Target, a pectinesterase inhibitor domain-containing protein from the grass family (Poaceae): MKLLQALCPLVFLLACSTSNASVLQDACKSFAAKHPETGYYAYCIKFFQADKGSGSADKRGLAAIAVKITGAAAKSTAQHIAALRASEKDTKRLAGLKDCSEVYSQAVDQTGVAAKGIASATPRGRADAVTALSAVEDAPGTCEQGFQDLGVPSPLASEDAEFRKEASIALSVTEAL
Starting binder, a 70-residue minibinder: GLTDHEYHMLAQRLLATAMKALEKSNLSDEARSEKREKAYMIFKKMMEAEEPKEREELIKELIAVIESIL

A model of the two together, with the target as the first chain:
């Protein structure tokens, strides 16, 4: 059949699509291969939909996009933490939120380092970016450990889990450069 | 003793200190990049370490990198 599953249409045809392997599709396949759970490929594709340039990017462009999206998420999470701190009355939750604010502030800085490293288009810049993104990937776990150690429920568990996946995508794509 | 959280926060703060010191340093781009990589490799080991003795040695190592920048 015309098929459109690899390339989808129509004769009569009103529209159909196929896809060849693209840089985006290959990057998300590589990311998903590191994570045996289902849904990681689809998550990766959705993650990149935040930037329209992803579908036509080369590897370096895709890494830059991933870092930009992850940096924006770090900033958004930092803003949410600030709002939670402003209204929180429990001393233990405040202590945990303060620590999370510190690690996400560092993550914002490190996505900036990664972006510069990727833009340099040098082996040293790539190494710097991988190093920075590895630190970014560790931030949500550190934030969550604080609430666990304090014996209080985390108000950020879902956001920290999502951010870790975003940072992991950025790290995976950058490692492939 | 340090809880896991206190230890992980110390690692994050030491890494941040190293990165700030590198920004302010007069080191060459090559030396700065080498020390950044070393500081982060120690940090990564710190985030994975569970044994108190190993944790103590890694704290000392990262402090030594910071001192080498200042």
């Amino acid at each position: 059949m015309k098929l459109l599953q690899a390339l989808c249409p129509l004769v009569f045809l009103l529209a159909c699509s196929t896809s060849n392997a693209s840089v985006l599709q290959d990057a998300c396949k590589s990311f998903a291969a590191k994570h045996p759970e289902t849904g990681y490929y689809a998550y990766c594709i959705k993650f990149f939909q935040a930037d329209k340039g992803s579908g036509s990017a080369d590897k370096r462009g895709l890494a830059a996009i991933a870092v930009k999206i992850t940096g924006a998420a770090a900033k958004s999470t930092a803003q949410h933490i600030a709002a939670l701190r402003a209204s929180e009355k429990d001393t233990k939750r405040l202590a945990g939120l303060k620590d999370c604010s510190e690690v996400y502030s560092q993550a914002v800085d490190q996505t900036g380092v990664a972006a510069k490293g990727i833009a340099s288009a040098t082996p040293r810049g790539r190494a710097d970016a991988v190093t920075a993104l590895s630190a970014v990937e560790d931030a949500p776990g550190t934030c969550e450990q604080g609430f666990q150690d304090l014996g209080v429920p985390s108000p950020l568990a879902s956001e920290d889990a999502e951010f870790r996946k975003e940072a992991s995508i950025a790290l995976s794509v950058t490692e492939a450069l | 003793g340090l809880t896991d959280h206190e230890y992980h926060m110390l690692a994050q703060r030491l890494l941040a200190t190293a990165m700030k010191a590198l920004e302010k340093s007069n080191l060459s781009d090559e030396a700065r990049s080498e020390k950044r990589e070393k500081a982060y490799m120690i940090f990564k080991k710190m985030m994975e370490a569970e044994e108190p003795k190993e944790r103590e040695e890694l704290i000392k190592e990262l402090i030594a990198v910071i001192e080498s920048i200042l």

Proteins of this family are best known for restraining the plant enzymes that strip methyl esters from cell-wall pectin. The site considered here lay on the target's helices and was strongly acidic: Asp99, Glu102, Asp109, Asp128, Asp138 and Asp149 were spread across it. Between them sat polar Gln106, Gln110 and Gln145, small or greasy residues such as Val103, Val113, Thr131, Ala135 and Leu150, and one basic residue, Arg124.

The starting binder met this surface with two helices. On helix 1, His5 hydrogen-bonded to target Asp99, Met9 packed on Asp99, Glu102 and Val103, and Arg13 formed salt bridges with Asp99 and Glu102. On helix 2, Glu30 paired with target Arg124, Ser33 hydrogen-bonded to Asp128, and Lys44 paired with Asp138. The affinity labels rest on interface scores calculated from predicted structures, so poses and outcomes alike are computed, not measured. Whether any of these proteins really binds is unknown.

The first candidate carried Y40H, in the middle of binder helix 2. Tyr40 had packed on the target's Thr131, Ser134 and Ala135, with hydrogen bonds to Asp138 and to the backbone of Ser134. The swap came out far ahead in the prediction, and His40 joined the incumbent. It packed on Val130 and Thr131 and hydrogen-bonded to Thr131 and Ser134. Histidine is smaller but still polar and aromatic, which probably let it keep a mixed role; the contacts alone do not explain so large a gain, since the bond to Asp138 was gone.

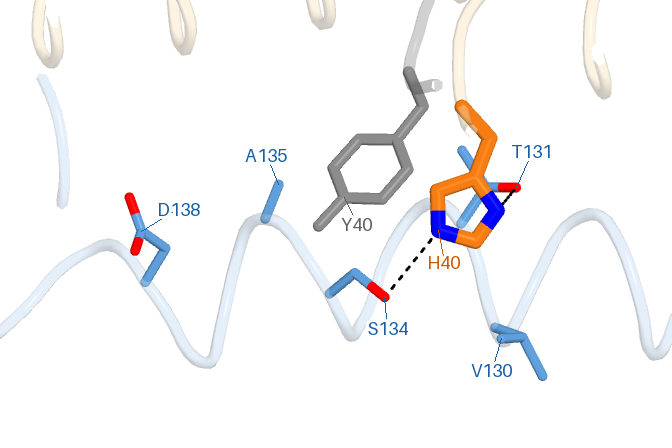
Close-up of Y40H, with the old side chain in gray, the new one in orange, and target residues Val130, Thr131, Ser134, Ala135 and Asp138 in blue. Only one of the repeated predictions is pictured each time, with dashes for its possible hydrogen bonds; the text follows the consensus of the predictions, so the two can differ.

Next came M19Q, on binder helix 1, where Met19 had packed on target Thr131. Predicted affinity was higher, and Gln19 was carried forward. The new side chain hydrogen-bonded to target Gln106 and packed on Gln110. A likely reason is polarity: an amide can hydrogen-bond to a neighboring glutamine, whereas methionine offers mainly greasy contact.

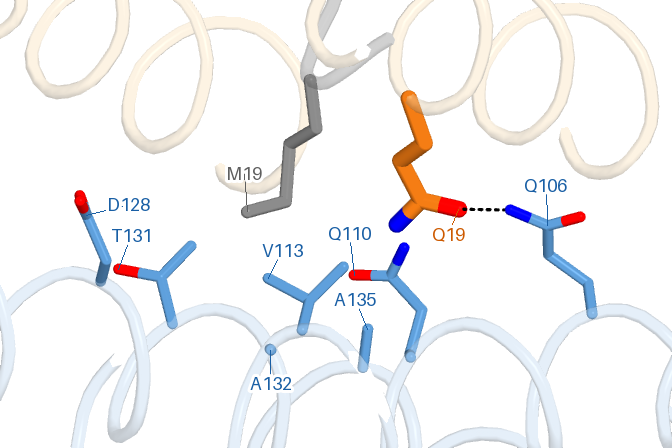
Close-up of M19Q with target residues Gln106, Gln110, Val113, Asp128, Thr131, Ala132 and Ala135.

The following candidate tested H5M near the start of helix 1. In the incumbent, His5 hydrogen-bonded to target Asp99 and packed on Asp99, Asp149 and Leu150. The calculation disfavored the swap, so His5 stayed. Met5 kept only the packing on Leu150. Methionine is uncharged and a poor hydrogen-bonding partner, which plausibly suited it less to a spot between two aspartates.

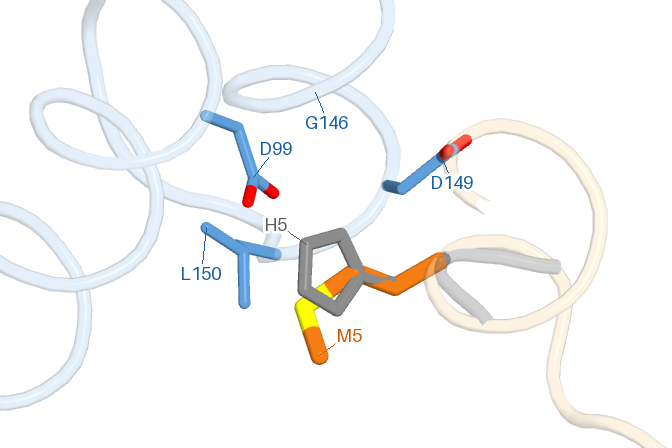
Close-up of H5M with target residues Asp99, Gly146, Asp149 and Leu150.

E23K changed the far end of helix 1, where Glu23 made only light contact with target Val113. This candidate fell far behind in the prediction, and Glu23 was kept. Lys23 had no steady target contact. Elsewhere, binder Gln19 gained a hydrogen bond to Gln110 while Met47 lost its packing on Gln145. These modest changes do not account for so large a drop.

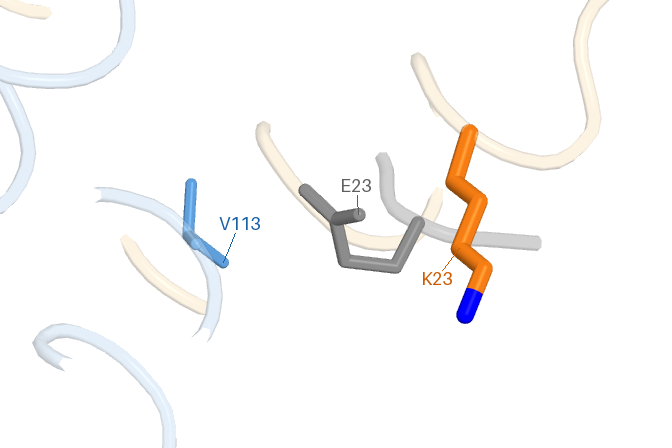
Close-up of E23K with target residue Val113.

M47F concerned helix 2, where Met47 packed on target Gln145. Predicted affinity was essentially unchanged, and the incumbent kept its methionine. Phe47 still packed on Gln145 and added Thr142. The extra reach of the ring apparently brought no net benefit.

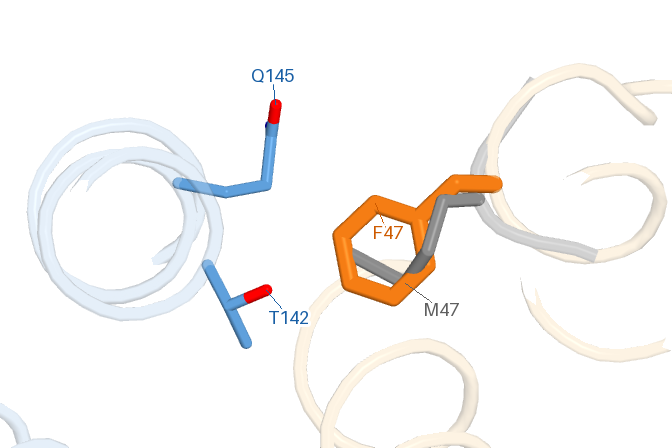
Close-up of M47F with target residues Thr142 and Gln145.

Position 40 returned with H40I. His40 now packed on the target's Ser134 and Ala135 and hydrogen-bonded to Asp138. Isoleucine was strongly disfavored by the calculation, and His40 remained. Ile40 packed only on Thr131, and the whole binder shifted, with His5 forming new side-chain hydrogen bonds to the backbones of Thr142 and Gly146. Isoleucine's side chain cannot hydrogen-bond, so losing the link to Asp138 probably contributed.

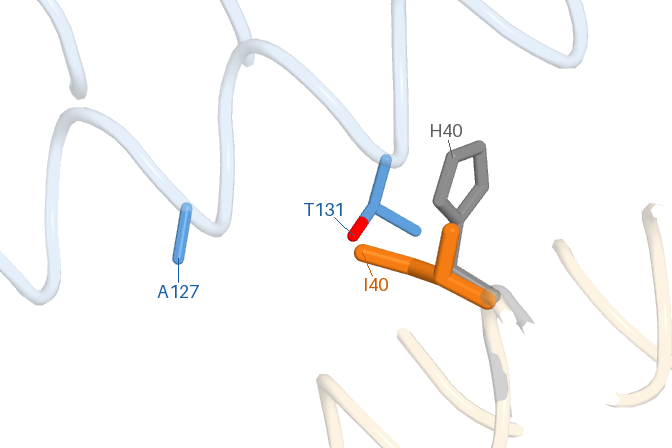
Close-up of H40I, the old binder laid onto the new pose, with target residues Ala127 and Thr131.

Another candidate paired E23A with D29I. Glu23 lightly touched target Val113, and Asp29, near the start of helix 2, lightly touched Arg124. The pair came out level with the incumbent, which was left as it was. Ala23 lost its steady contact, while Ile29 packed on Arg124. One effect may have offset the other, but the pair cannot separate them.

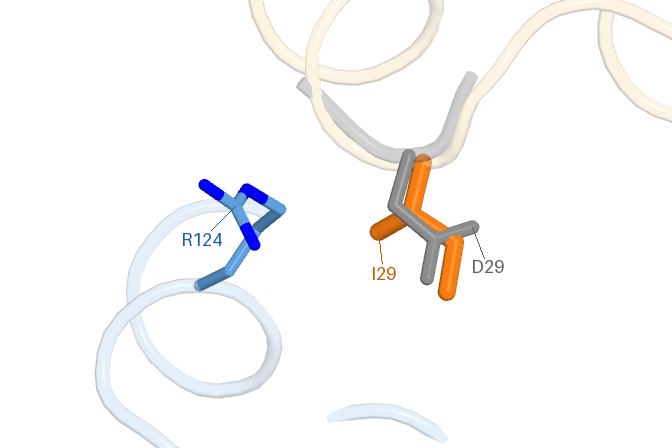
Close-up of D29I with target residue Arg124.

Then M9R and H40Y were made together. Met9 packed on target Asp99; His40 packed on Ser134 and Ala135 and hydrogen-bonded to Asp138. The pair came out ahead in the prediction, and both swaps entered the incumbent. Arg9 formed a salt bridge with Asp99, and its side chain hydrogen-bonded to the backbone of Thr142. Tyr40 kept the bond to Asp138 and packed on Thr131, Ser134, Ala135 and Asp138. Opposite charge at position 9 is a plausible source of the gain, though neither swap was tested alone here.

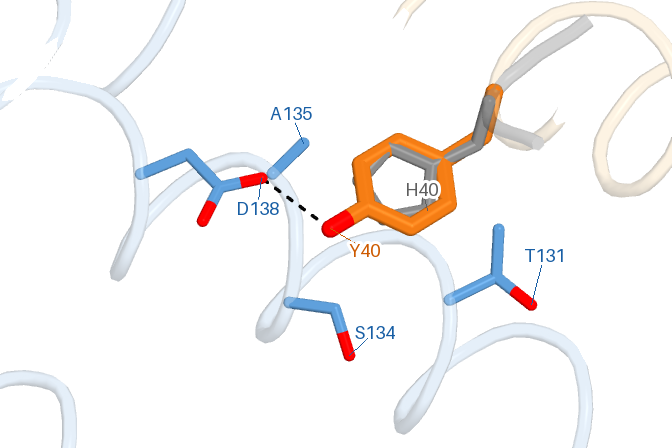
Close-up of H40Y with target residues Thr131, Ser134, Ala135 and Asp138.

A16V and Q19M followed as a pair on helix 1. Ala16 packed on target Gln106, while Gln19 hydrogen-bonded to Gln106 and packed on it and Gln110. Predicted affinity was lower, and neither swap was kept. Val16 held its packing, but Met19 only grazed the two glutamines. The lost hydrogen bond may explain the drop, although the pair does not prove it.

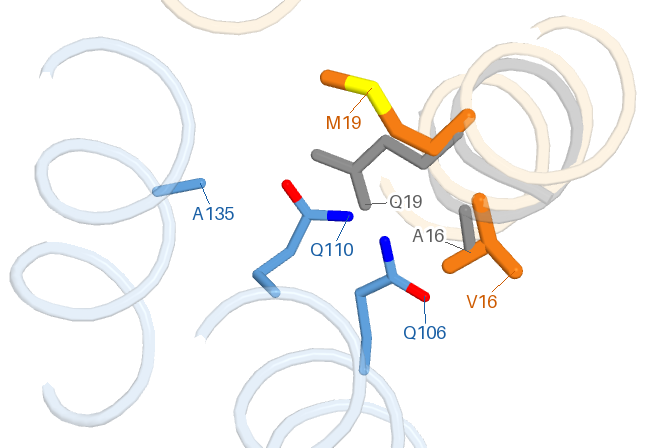
Close-up of Q19M and A16V with target residues Gln106, Gln110 and Ala135.

D29E lengthened an acidic side chain that lightly touched target Arg124. The calculation neither favored nor disfavored it, and Asp29 stayed. Glu29 made the same light contact, as might be expected when the charge is unchanged.

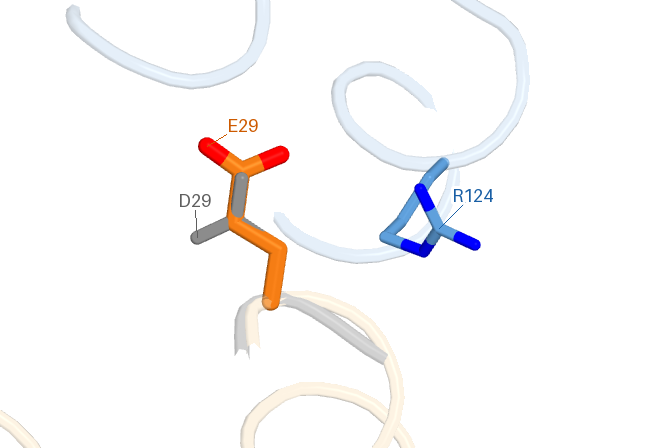
Close-up of D29E with target residue Arg124.

K20S shortened a helix 1 residue that brushed the target's Gln106 and Asp109. The result was a tie, so Lys20 was retained. Ser20 made no steady contact, which suggests that the lysine's light touch had contributed little.

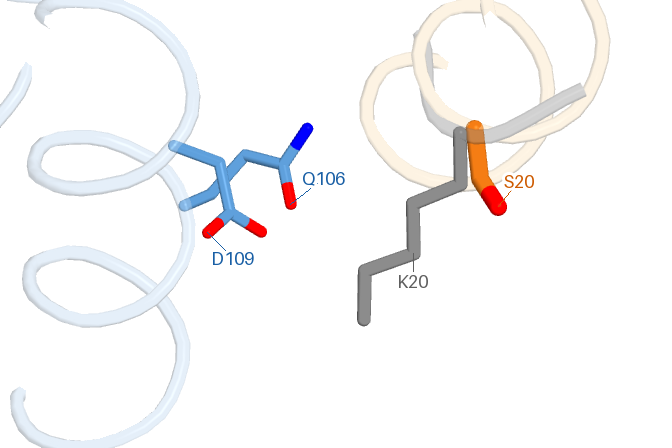
Close-up of K20S with target residues Gln106 and Asp109.

A16V came back, this time with E37A. Ala16 packed on target Gln106, and Glu37, on helix 2, lightly touched Thr131. Predicted affinity held steady, and the incumbent was not changed. Val16 still packed on Gln106 and Ala37 still grazed Thr131, though binder Arg36 and Met47 lost packing on Asp128 and Gln145. With both swapped residues keeping their contacts, a level result is unsurprising.

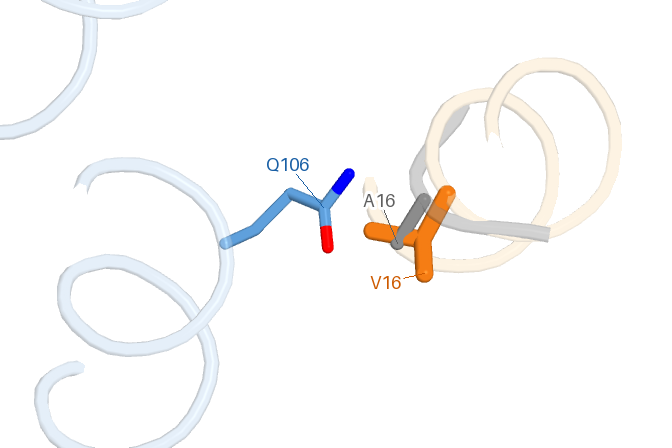
Close-up of A16V with target residue Gln106.

R36M removed a positive charge from helix 2. Arg36 formed a salt bridge with target Asp128 and packed on Asp128 and Thr131. Even so, the candidate matched the incumbent, which kept its arginine. Met36 packed on Asp128, Thr131 and Ala132, and binder Glu23 gained a hydrogen bond to Gln110. Added greasy contact may have made up for the lost charge pairing.

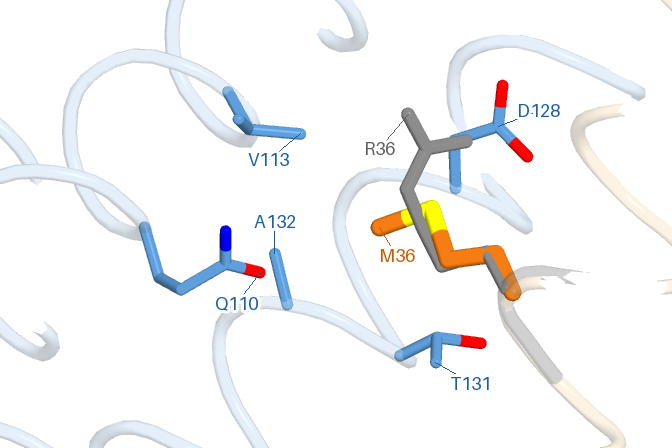
Close-up of R36M with target residues Gln110, Val113, Asp128, Thr131 and Ala132.

E23V put a greasy residue where Glu23 packed on target Val113. It came out far behind in the prediction, and Glu23 stayed again. Val23 only skimmed Val113, and Arg36 lost its packing on Asp128. The contacts do not explain the size of the fall. Nor does loss of negative charge alone, since alanine here, paired with D29I in an earlier incumbent, had come out level.

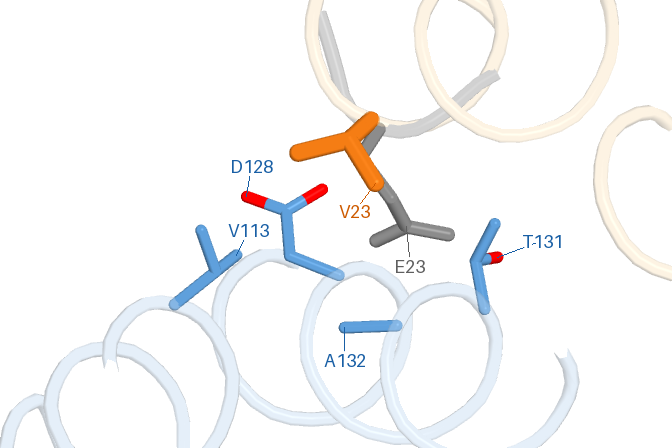
Close-up of E23V, the old binder laid onto the new pose, with target residues Val113, Asp128, Thr131 and Ala132.

D4N and E30Y were combined next. Asp4 sat close to target Asp149, a like charge, and Glu30 lightly touched Arg124. The pair was about even with the incumbent and was not adopted. Asn4 packed on Asp149 and Tyr30 on Arg124, but Arg9 lost its salt bridge with Asp99. That loss may have cancelled the local gains.

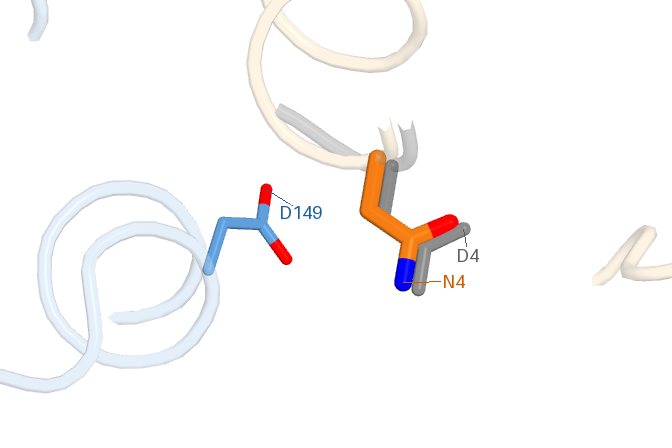
Close-up of D4N with target residue Asp149.

Q12F and A16Y enlarged two helix 1 residues. Gln12 packed on the target's Val103 and Thr142, and Ala16 on Gln106. Predicted affinity barely moved, so both originals stayed. Phe12 spread over Glu102, Val103, Gln106 and Thr142; Tyr16 packed on Gln106 and Asp109 and hydrogen-bonded to Asp109. The contacts do not show why this broader coverage brought no gain.

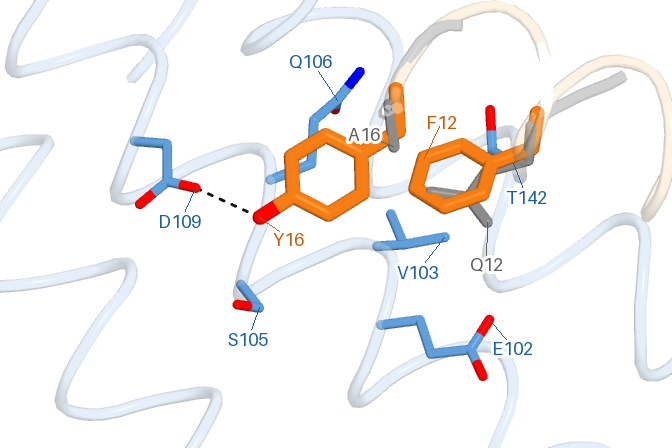
Close-up of Q12F and A16Y with target residues Glu102, Val103, Ser105, Gln106, Asp109 and Thr142.

E37R reversed the charge of a residue that lightly touched target Thr131. The prediction showed no real difference, and Glu37 was kept. Arg37 touched Thr131 just as lightly; an uncharged neighbor gives little reason to prefer either sign.

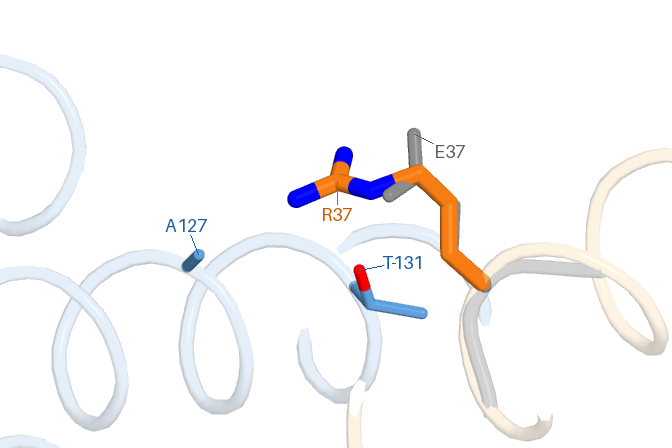
Close-up of E37R with target residues Ala127 and Thr131.

M47Y revisited the methionine packed on target Gln145. The swap was disfavored by the calculation, and Met47 remained. Tyr47 still packed on Gln145, but binder Lys44 lost its packing on Asp138 and Arg9 came close to Lys98, a like charge. Those side effects may have contributed; the contact at position 47 itself does not explain the result.

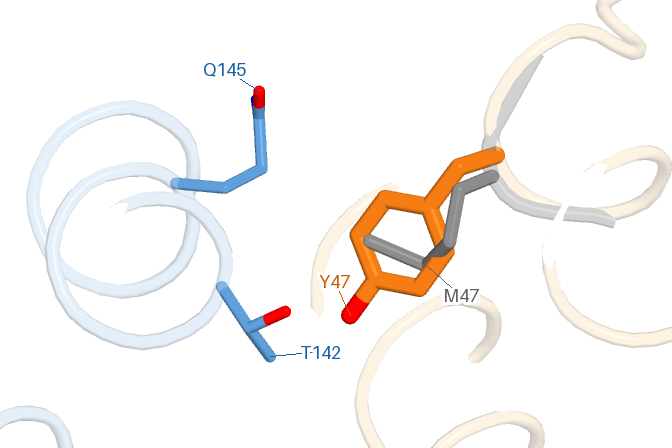
Close-up of M47Y with target residues Thr142 and Gln145.

The overall best was therefore the candidate that brought in M9R and H40Y. It differs from the starting binder by M9R and M19Q, with position 40 back to tyrosine, and its predicted affinity is far higher than the start's.

Final binder: GLTDHEYHRLAQRLLATAQKALEKSNLSDEARSEKREKAYMIFKKMMEAEEPKEREELIKELIAVIESIL

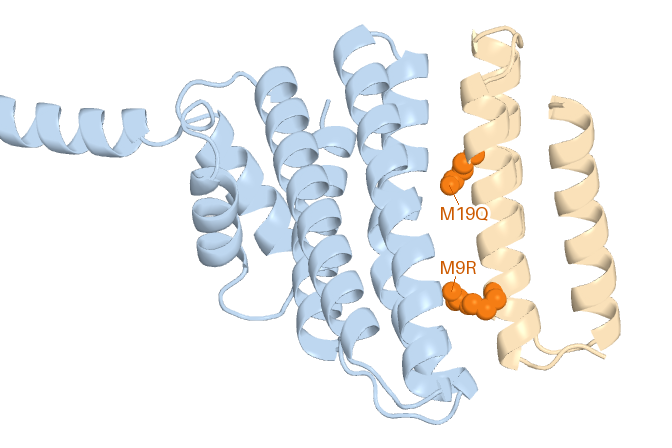
The whole final complex, with the target in pale blue, the binder in pale orange, and the side chains that differ from the start as orange spheres.

For this target, the predictions favor a binder that answers acidic patches with positive or hydrogen-bonding side chains. On helix 1, position 5 suits histidine, near Asp99, Asp149 and Leu150; methionine lost ground. Arginine at 9 pairs with Asp99, though its benefit was seen only alongside H40Y. Position 19 suits glutamine, facing Gln106 and Gln110; methionine there is best avoided, with some doubt because its return came with A16V. Glutamate at 23 is worth keeping: lysine and valine both fell far behind, for reasons the contacts leave unclear.

On helix 2, position 40 wants an aromatic side chain that can also hydrogen-bond. Histidine and tyrosine each appeared in improved designs, while isoleucine fared far worse. Lys44 to Asp138 and Ser33 to Asp128 also help form the modelled interface, but neither was varied. Position 47 accepts methionine or phenylalanine, but tyrosine is better avoided. Arg36 looks replaceable by methionine despite its salt bridge. Changes at 20, 29 and 37, which touch the target only lightly, made little difference, and larger side chains at 12 and 16 added contacts without a predicted gain.